Target: a bacteriophage protein from Burkholderia, with the sequence MASRCAVIAREWAIIARISPEAIANLKASIESTISILGVIERVTPIDLGGGVKGQETVYSPKVGPNHERVRLYMALGDTPNYRIGLTCATSVEDMPQALPLFRGIAGTISLAKPR

Starting antibody Fv, with its heavy chain (HC) and light chain (LC) each numbered sequentially: VH: EVQLVESGGGLVQPGGSLRLSCAASGFNDDNFHANWVRQAPGKGLEWVGEIMARLFLGTTHYAESVKGRFTISRDDSKNSLYLQMNSLKTEDTAVYYCARLDYGKDKKGKPYVTFGPWGQGTTVTVSS VL: DIVMTQTPLSLSVTPGQPASISCKSSQSLVRSDGDTDLNWVLQKPGQSPQRLIYEASNRASGVPDRFSGSGSGTDFTLKISRVEAEDVGVYYCMQIRGPPTFGQGTKLEIK

Structure prediction before any mutation:
Amino acid sequence: MASRCAVIAREWAIIARISPEAIANLKASIESTISILGVIERVTPIDLGGGVKGQETVYSPKVGPNHERVRLYMALGDTPNYRIGLTCATSVEDMPQALPLFRGIAGTISLAKPR
Amino acid sequence: EVQLVESGGGLVQPGGSLRLSCAASGFNDDNFHANWVRQAPGKGLEWVGEIMARLFLGTTHYAESVKGRFTISRDDSKNSLYLQMNSLKTEDTAVYYCARLDYGKDKKGKPYVTFGPWGQGTTVTVSS
Amino acid sequence: DIVMTQTPLSLSVTPGQPASISCKSSQSLVRSDGDTDLNWVLQKPGQSPQRLIYEASNRASGVPDRFSGSGSGTDFTLKISRVEAEDVGVYYCMQIRGPPTFGQGTKLEIK
């Protein structure tokens, strides 16, 4: 019914920085994680805030009450130092109208850090 | 193999409150859907509610008979699921089970989802 | 809510003989992706429920091959080809297409 969103912000410890290979494999990681309990409609590139490159995914729950009436949007981007993103849920009826808004919000998400 | 253990059941007066817990052990994956199901004495199974995986924002749904009185929550750092029961009625007397959706691939690589595993249950008695 | 109706509600079977339990849903349990949201659950005496069949026809891990599920749409059947003493208990069909609901249960006993 009503849209709900949650922001993702996680910093990596300096000794646990993620590799360029892990960043390049983000799409496959998203696909393997979501496909266990969800149905993916698409995964495509998106720019998040701060110049962070990422992937946006539209998906739905595979099972459960109201699973056919719920749609999820997730934008996620990794750098060696942090992960940022946005996850939103809304109805199947509202997703087409909400999607441009979710993209707009995702494009503003950043976590500025001193070098 | 995930194992589920419910606790917190007991005797409570009508109008009272009780909090049930469901602890998970074994393999722990934060992306699971969790459910409460109850069974009144001598009766069949009745779904109480669910909390969806974090990937689906932990959205909750409830049976109409408990909506507004019961609240499901989870604490992933403790691998635990909770059922807060308020404004209890005698008809809430039951064994309460937690159950998770299990998922994976079978021997042929076909993906599946099934309702289970189930915990062993905890008994709630609401009487004066 | 989707109503699940089981028949029979009680079944008494001679060991080694077959048993069959019917389950009918008030609405189709087939999702738009073709999967069927019908499960069978067994509750043995004094135990918590345990999964038996998922997606109408697939046996859960550790379930003997004498158990089989069939059906689609709104009409489903659980069959036991040769009933054994360990099969006693109450069998429930349940759906997860909407808010989960259960059949009334079928109590299986040995004659």
């Amino acid at each position: 019914m009503a849209s709900r969103c949650a922001v993702i912000a996680r910093e990596w410890a300096i000794i646990a920085r993620i590799s360029p290979e892990a960043i390049a494999n983000l799409k496959a990681s998203i696909e393997s994680t979501i496909s266990i309990l969800g149905v993916i409609e698409r995964v495509t590139p998106i720019d998040l805030g701060g110049g962070v490159k990422g992937q946006e995914t539209v998906y739905s729950p595979k099972v459960g009450p109201n699973h056919e009436r719920v749609r999820l949007y997730m934008a996620l981007g990794d750098t060696p130092n942090y992960r940022i993103g946005l996850t939103c849920a809304t109805s199947v009826e509202d997703m087409p109208q909400a999607l441009p808004l979710f993209r707009g919000i995702a494009g503003t998400i950043s976590l500025a850090k001193p070098r | 193999e995930v194992q589920l253990v419910e606790s917190g059941g007991g005797l409570v007066q009508p109008g009272g409150s009780l909090r049930l817990s469901c602890a998970a052990s074994g393999f722990n994956d934060d992306n699971f859907h969790a459910n409460w199901v109850r069974q009144a004495p001598g009766k069949g199974l009745e779904w109480v509610g669910e909390i969806m995986a974090r990937l689906f924002l932990g959205t909750t749904h409830y049976a109409e008979s408990v909506k507004g009185r019961f609240t499901i929550s989870r604490d992933d750092s403790k691998n635990s699921l909770y059922l807060q029961m308020n404004s209890l009625k005698t008809e809430d007397t039951a064994v309460y089970y937690c159950a998770r959706l299990d998922y994976g691939k079978d021997k042929k690589g076909k993906p599946y989802v099934t309702f289970g595993p189930w915990g062993q249950g905890t008994t709630v008695t609401v009487s004066s | 809510d989707i109503v699940m109706t089981q028949t029979p509600l009680s079944l008494s079977v001679t060991p080694g003989q077959p048993a069959s339990i019917s389950c009918k849903s008030s609405q189709s349990l087939v999702r738009s992706d073709g999967d069927t949201d019908l499960n069978w659950v067994l509750q043995k005496p004094g135990q918590s429920p345990q999964r038996l069949i998922y997606e109408a026809s697939n046996r859960a891990s550790g379930v003997p091959d004498r158990f089989s599920g069939s059906g689609s749409g709104t009409d489903f059947t659980l069959k036991i080809s040769r009933v054994e003493a360990e099969d006693v208990g109450v069998y429930y069909c349940m759906q997860i297409r909407g808010p989960p609901t259960f059949g009334q249960g079928t109590k299986l006993e040995i004659k």

All structures and outcomes here are computed predictions, not experimental measurements.

## Design 1: HC A53L and K105R

What happens when CDR-H2 takes A53L and CDR-H3 takes K105R?

Result: The design comes out ahead in the prediction and becomes the running best. HC Leu53 rests against target Leu37, which alanine only grazes. Where lysine has no lasting partner, HC Arg105 hydrogen-bonds to target Ser32 and Ser35 and lies against Ile36. Arginine's branched tip suits neighbouring acceptors, though either replacement could supply the gain.

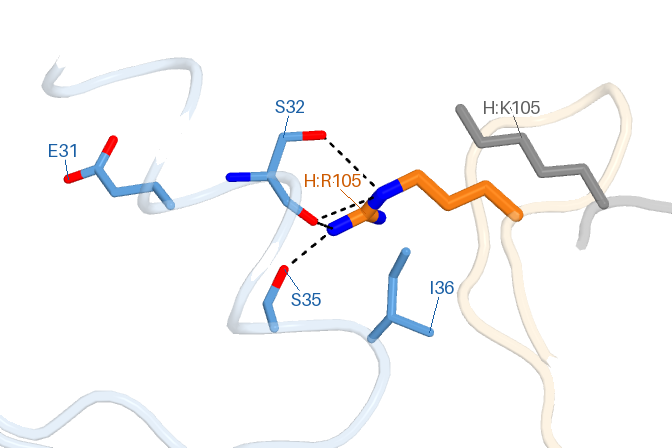
HC K105R near target Ser32, Ser35 and Ile36 (blue), with the old side chain (gray) overlaid on the pose of the new one (orange). Only one of the repeated predictions is pictured each time, with dashes for its possible hydrogen bonds; only those that persist from model to model count as bonds in the text.

## Design 2: LC R97Y

How does R97Y, trading a charge for a ring in CDR-L3, fare?

Result: Predicted binding is about unchanged, and the running best stays. LC Tyr97 keeps the backbone hydrogen bond and packing with target His67, but gives up arginine's side-chain bond to it and the salt bridge to target Glu68. That charge pair appears dispensable.

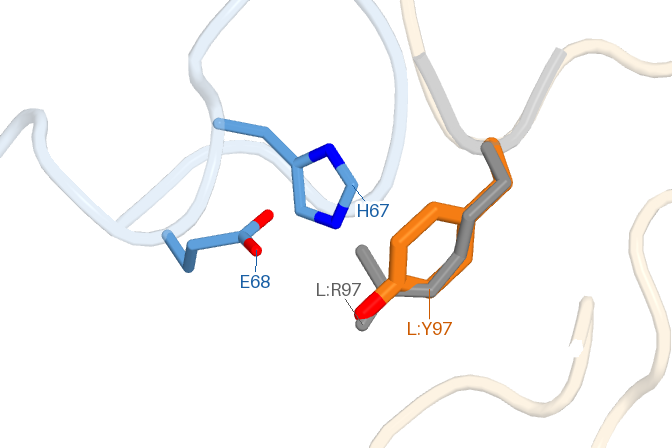
LC R97Y beside target His67 and Glu68.

## Design 3: HC H33M

What does H33M in CDR-H1 do?

Result: It is predicted to weaken binding and is dropped. HC His33 has no persistent target contact, and methionine merely brushes target Leu37. Elsewhere a salt bridge forms, but hydrogen bonds to target Arg4 and His67 disappear, so the effect may be indirect.

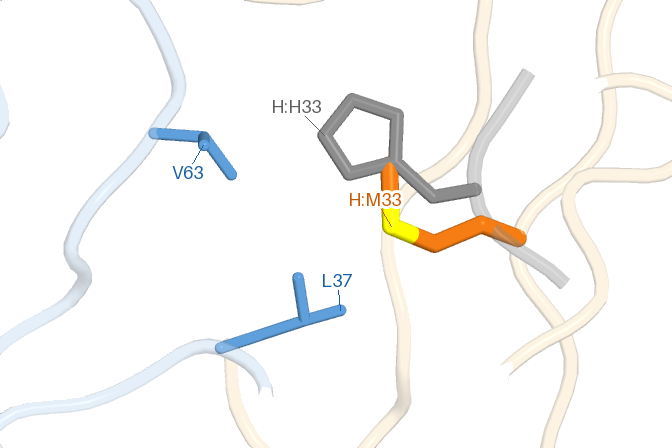
HC H33M with target Leu37 and Val63.

## Design 4: HC L55A

What follows from shortening a CDR-H2 side chain with L55A?

Result: The design falls far behind the running best in the prediction. HC Leu55 nestles among target Ile34, Tyr59 and Met74, whereas alanine retains only the backbone hydrogen bond to Tyr59. This hydrophobic patch probably needs a side chain long enough to cover it.

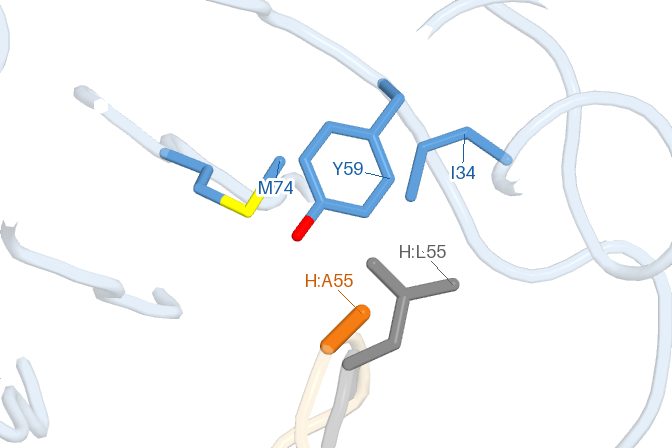
HC L55A among target Ile34, Tyr59 and Met74.

## Design 5: HC L53M, L55P and Y112V

How do L53M and L55P in CDR-H2 combine with Y112V in CDR-H3?

Result: They are predicted to weaken binding greatly, and none is kept. HC Met53 still meets target Leu37, and HC Val112 loses only a faint touch on target Ile36. HC Pro55, like alanine, forfeits leucine's hydrophobic packing, making it the likeliest cause, although it is not tested alone.

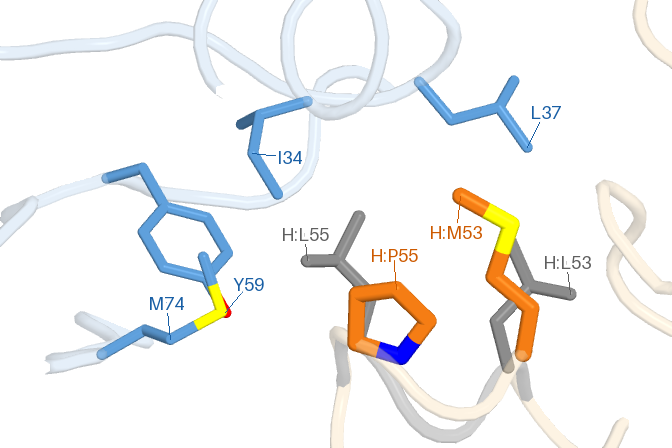
HC L55P and L53M near target Ile34, Leu37, Tyr59 and Met74.

## Design 6: HC M52Q, L57W and L101M

Where do M52Q and L57W in CDR-H2, plus L101M in CDR-H3, leave the design?

Result: Far behind in the prediction, so the running best stands. HC Gln52 remains peripheral, and HC Met101 sits more firmly on target Val63. HC Trp57 still covers the target strands around Arg4 and Cys88, but lacks leucine's backbone hydrogen bond to Arg4 and its contact with Leu72. The bulky ring may displace the loop, though the three effects cannot be separated.

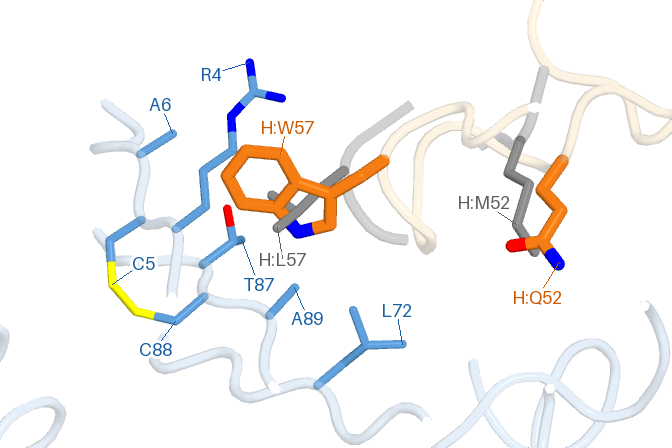
HC L57W and M52Q with target Arg4, Leu72 and Thr87 to Ala89.

## Design 7: HC L55W and F56V

What if neighbours in CDR-H2 grow and shrink, through L55W and F56V?

Result: The pair is predicted to weaken binding sharply and is discarded. In the running best, HC Leu55 covers its hydrophobic patch while HC Phe56 lies against target Leu37, Tyr59, Pro61 and Leu72. The variant cannot be placed reliably on the target, so there are no new contacts to interpret.

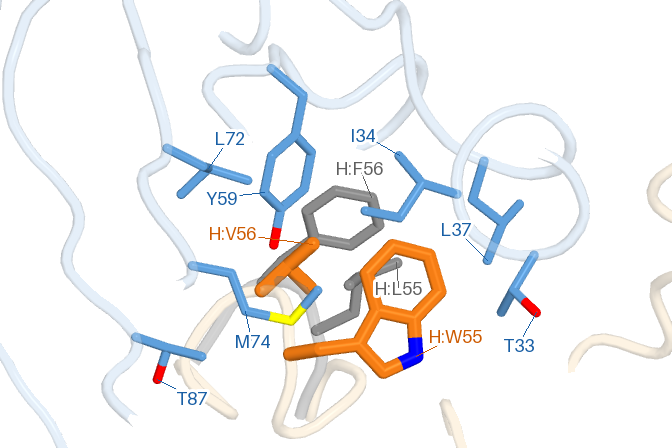
HC L55W and F56V with target Ile34, Leu37, Tyr59, Leu72 and Met74.

## Design 8: LC P99A

What comes of removing a CDR-L3 proline with P99A?

Result: This replacement is predicted to strengthen binding and joins the running best. LC Pro99 leans on target Pro65, while alanine only skims Gly64 and Pro65. The contacts do not explain the gain.

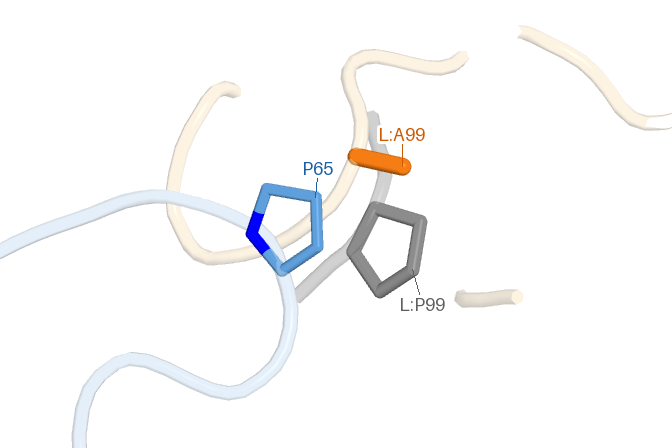
LC P99A beside target Pro65.

## Design 9: HC G104S and R105K

How does CDR-H3 respond to G104S together with R105K?

Result: The prediction puts this design far behind, and neither replacement stays. HC Ser104 loses glycine's light touch on target Ile36. HC Lys105 hardly reaches target Ser32 and makes none of arginine's hydrogen bonds. Positive charge alone seems insufficient, though losing glycine's flexibility may also matter.

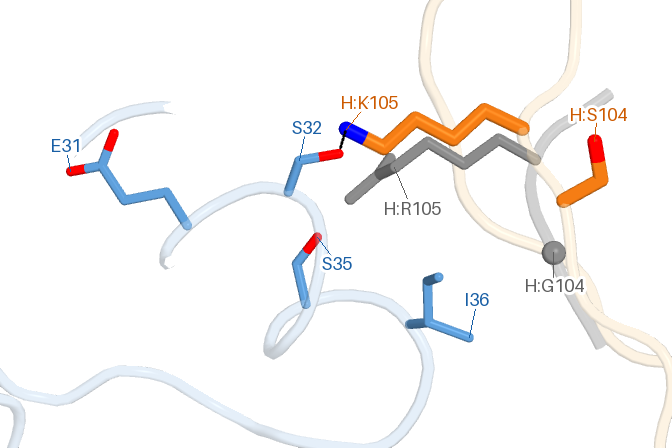
HC R105K and G104S near target Ser32, Ser35 and Ile36.

## Design 10: HC M52Q and Y103F, LC R97W

What is the joint effect of M52Q in CDR-H2, Y103F in CDR-H3 and R97W in CDR-L3?

Result: The design comes out ahead in the prediction, and all three enter the running best. HC Phe103 keeps tyrosine's contacts with target Ile36 and Leu37 and adds Val63, nonpolar company that suits a plain ring. LC Trp97 preserves the backbone hydrogen bonds to target Gly64 and His67 and spreads over His67 and Glu68. HC Gln52 loses methionine's marginal contacts, and the backbone bond of HC Leu55 moves from target Tyr59 to Thr87. No single replacement can claim the gain.

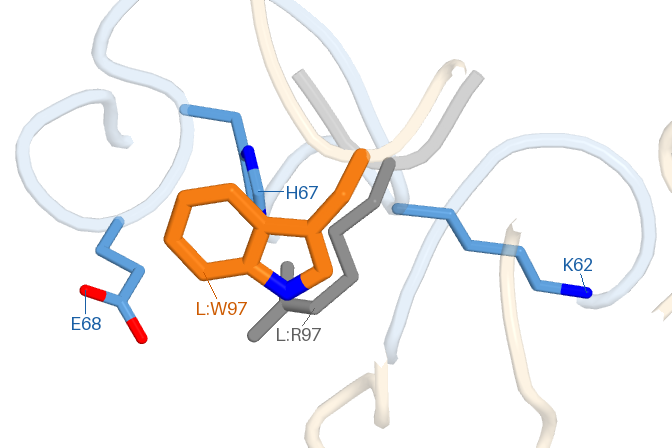
LC R97W with target Lys62, His67 and Glu68.

## Design 11: HC F56Q and L57I, LC D33W

How do F56Q and L57I in CDR-H2 fare alongside D33W in CDR-L1?

Result: Together they are predicted to weaken binding greatly, leaving the running best in place. Of phenylalanine's target partners, HC Gln56 keeps only Leu72, while HC Ile57 loses target Ala6 and Ala89. LC Trp33 exchanges a salt bridge to target Lys62 for packing against Val39 and Lys62. Polar glutamine on a hydrophobic surface is a plausible cause, but all three may contribute.

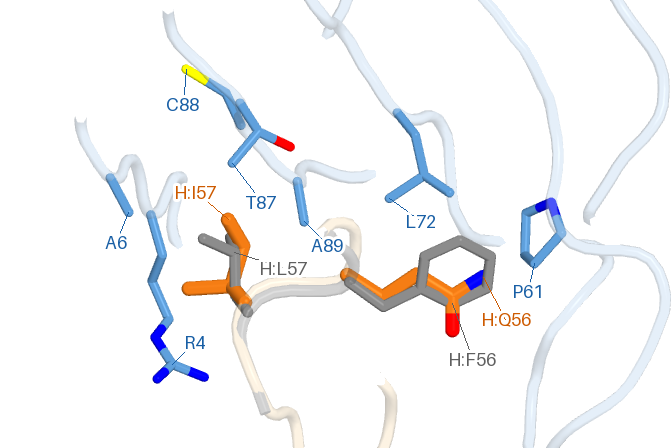
HC L57I and F56Q with target Arg4, Ala6, Pro61, Leu72 and Ala89.

## Design 12: LC R31E

What does reversing a CDR-L1 charge with R31E do?

Result: The design comes out about level in the prediction and is not adopted. LC Arg31 lies against target Lys62 despite their like charges, while glutamate only grazes Lys62 and Val63. Relief from repulsion may offset the lost packing.

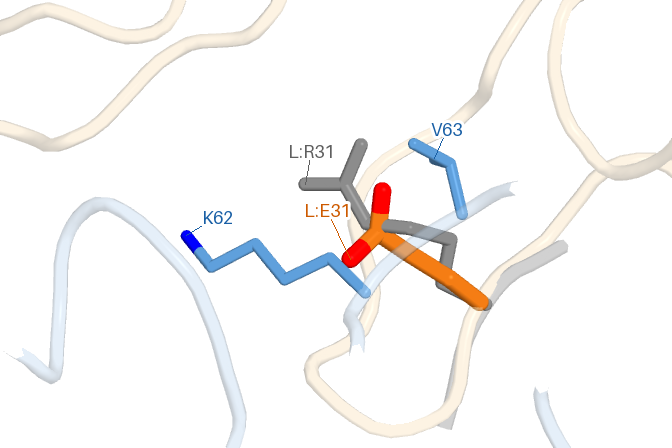
LC R31E beside target Lys62 and Val63.

## Design 13: HC L57Y

How does tyrosine compare with leucine when CDR-H2 takes L57Y?

Result: It comes out far behind in the prediction, so leucine stays. HC Tyr57 keeps the backbone bond to target Arg4 and adds hydrogen bonds to Thr87 and Cys88, but loses Ala6. Meanwhile HC Leu55 loses target Met74 and its bond to Thr87, and LC Asp33 loses its salt bridge. The larger ring may unsettle more than its new bonds repay.

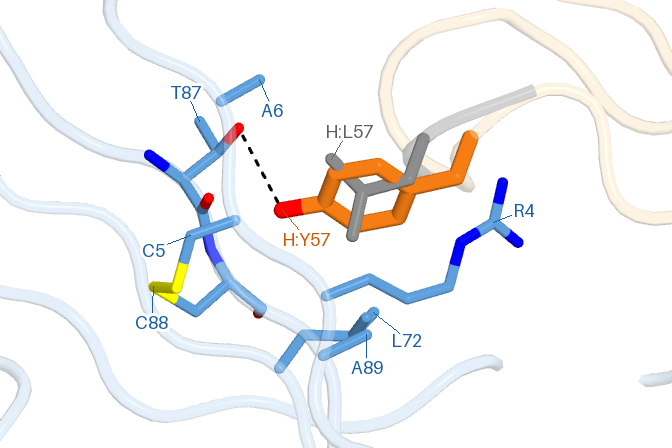
HC L57Y among target Arg4 to Ala6 and Thr87 to Ala89.

## Design 14: HC F56I

What happens when F56I swaps one hydrophobic CDR-H2 residue for another?

Result: The replacement is predicted to weaken binding greatly and is not kept. HC Ile56 still meets target Leu37, Pro61 and Leu72, but misses Tyr59. HC Leu55 also shifts, leaving target Met74 and returning its backbone bond to Tyr59. The ring's size and flatness probably matter beyond hydrophobicity alone.

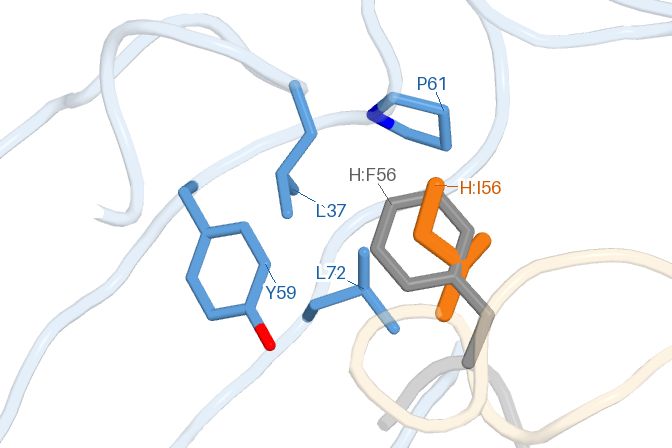
HC F56I among target Leu37, Tyr59, Pro61 and Leu72.

## What this target wants

Design 10 is the overall best, far ahead of the start in the prediction and with a confidently modelled interface. It carries HC M52Q, A53L, Y103F and K105R, and LC R97W and P99A.

Final sequence: VH: EVQLVESGGGLVQPGGSLRLSCAASGFNDDNFHANWVRQAPGKGLEWVGEIQLRLFLGTTHYAESVKGRFTISRDDSKNSLYLQMNSLKTEDTAVYYCARLDFGRDKKGKPYVTFGPWGQGTTVTVSS VL: DIVMTQTPLSLSVTPGQPASISCKSSQSLVRSDGDTDLNWVLQKPGQSPQRLIYEASNRASGVPDRFSGSGSGTDFTLKISRVEAEDVGVYYCMQIWGAPTFGQGTKLEIK

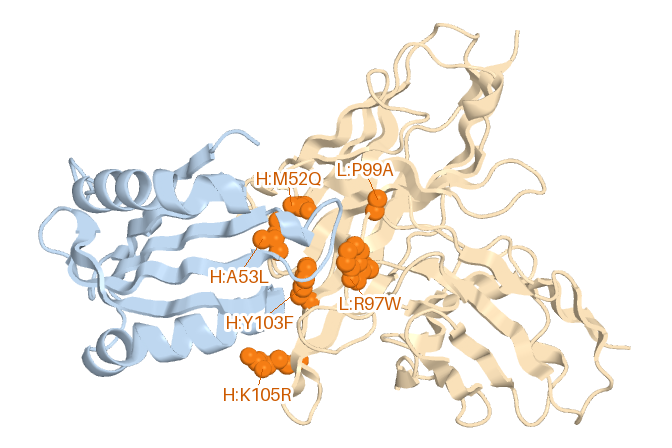
The final complex, with the target pale blue, the binder pale orange and side chains that differ from the start as orange spheres.

The predictions favor a closely fitted hydrophobic CDR-H2. HC Leu55 covers target Met74 and Thr87, HC Phe56 spans target Leu37, Tyr59, Pro61 and Leu72, and HC Leu57 lies across the target's strands with a backbone bond to Arg4.

Around this core, they favor nonpolar HC Leu53 and Phe103 against target Leu37, and HC Arg105 hydrogen-bonding to the target's helical Ser32 and Ser35, although each arrives with other replacements. The light chain looks more tolerant: LC position 97 keeps its backbone bond to target His67 as arginine, tyrosine or tryptophan, LC position 31 accepts either charge, and LC position 99 does better as alanine than proline.

The predictions argue against methionine at HC position 33 and, above all, against shrinking, enlarging or adding polarity to HC positions 55 to 57, where every design carrying a replacement falls far behind.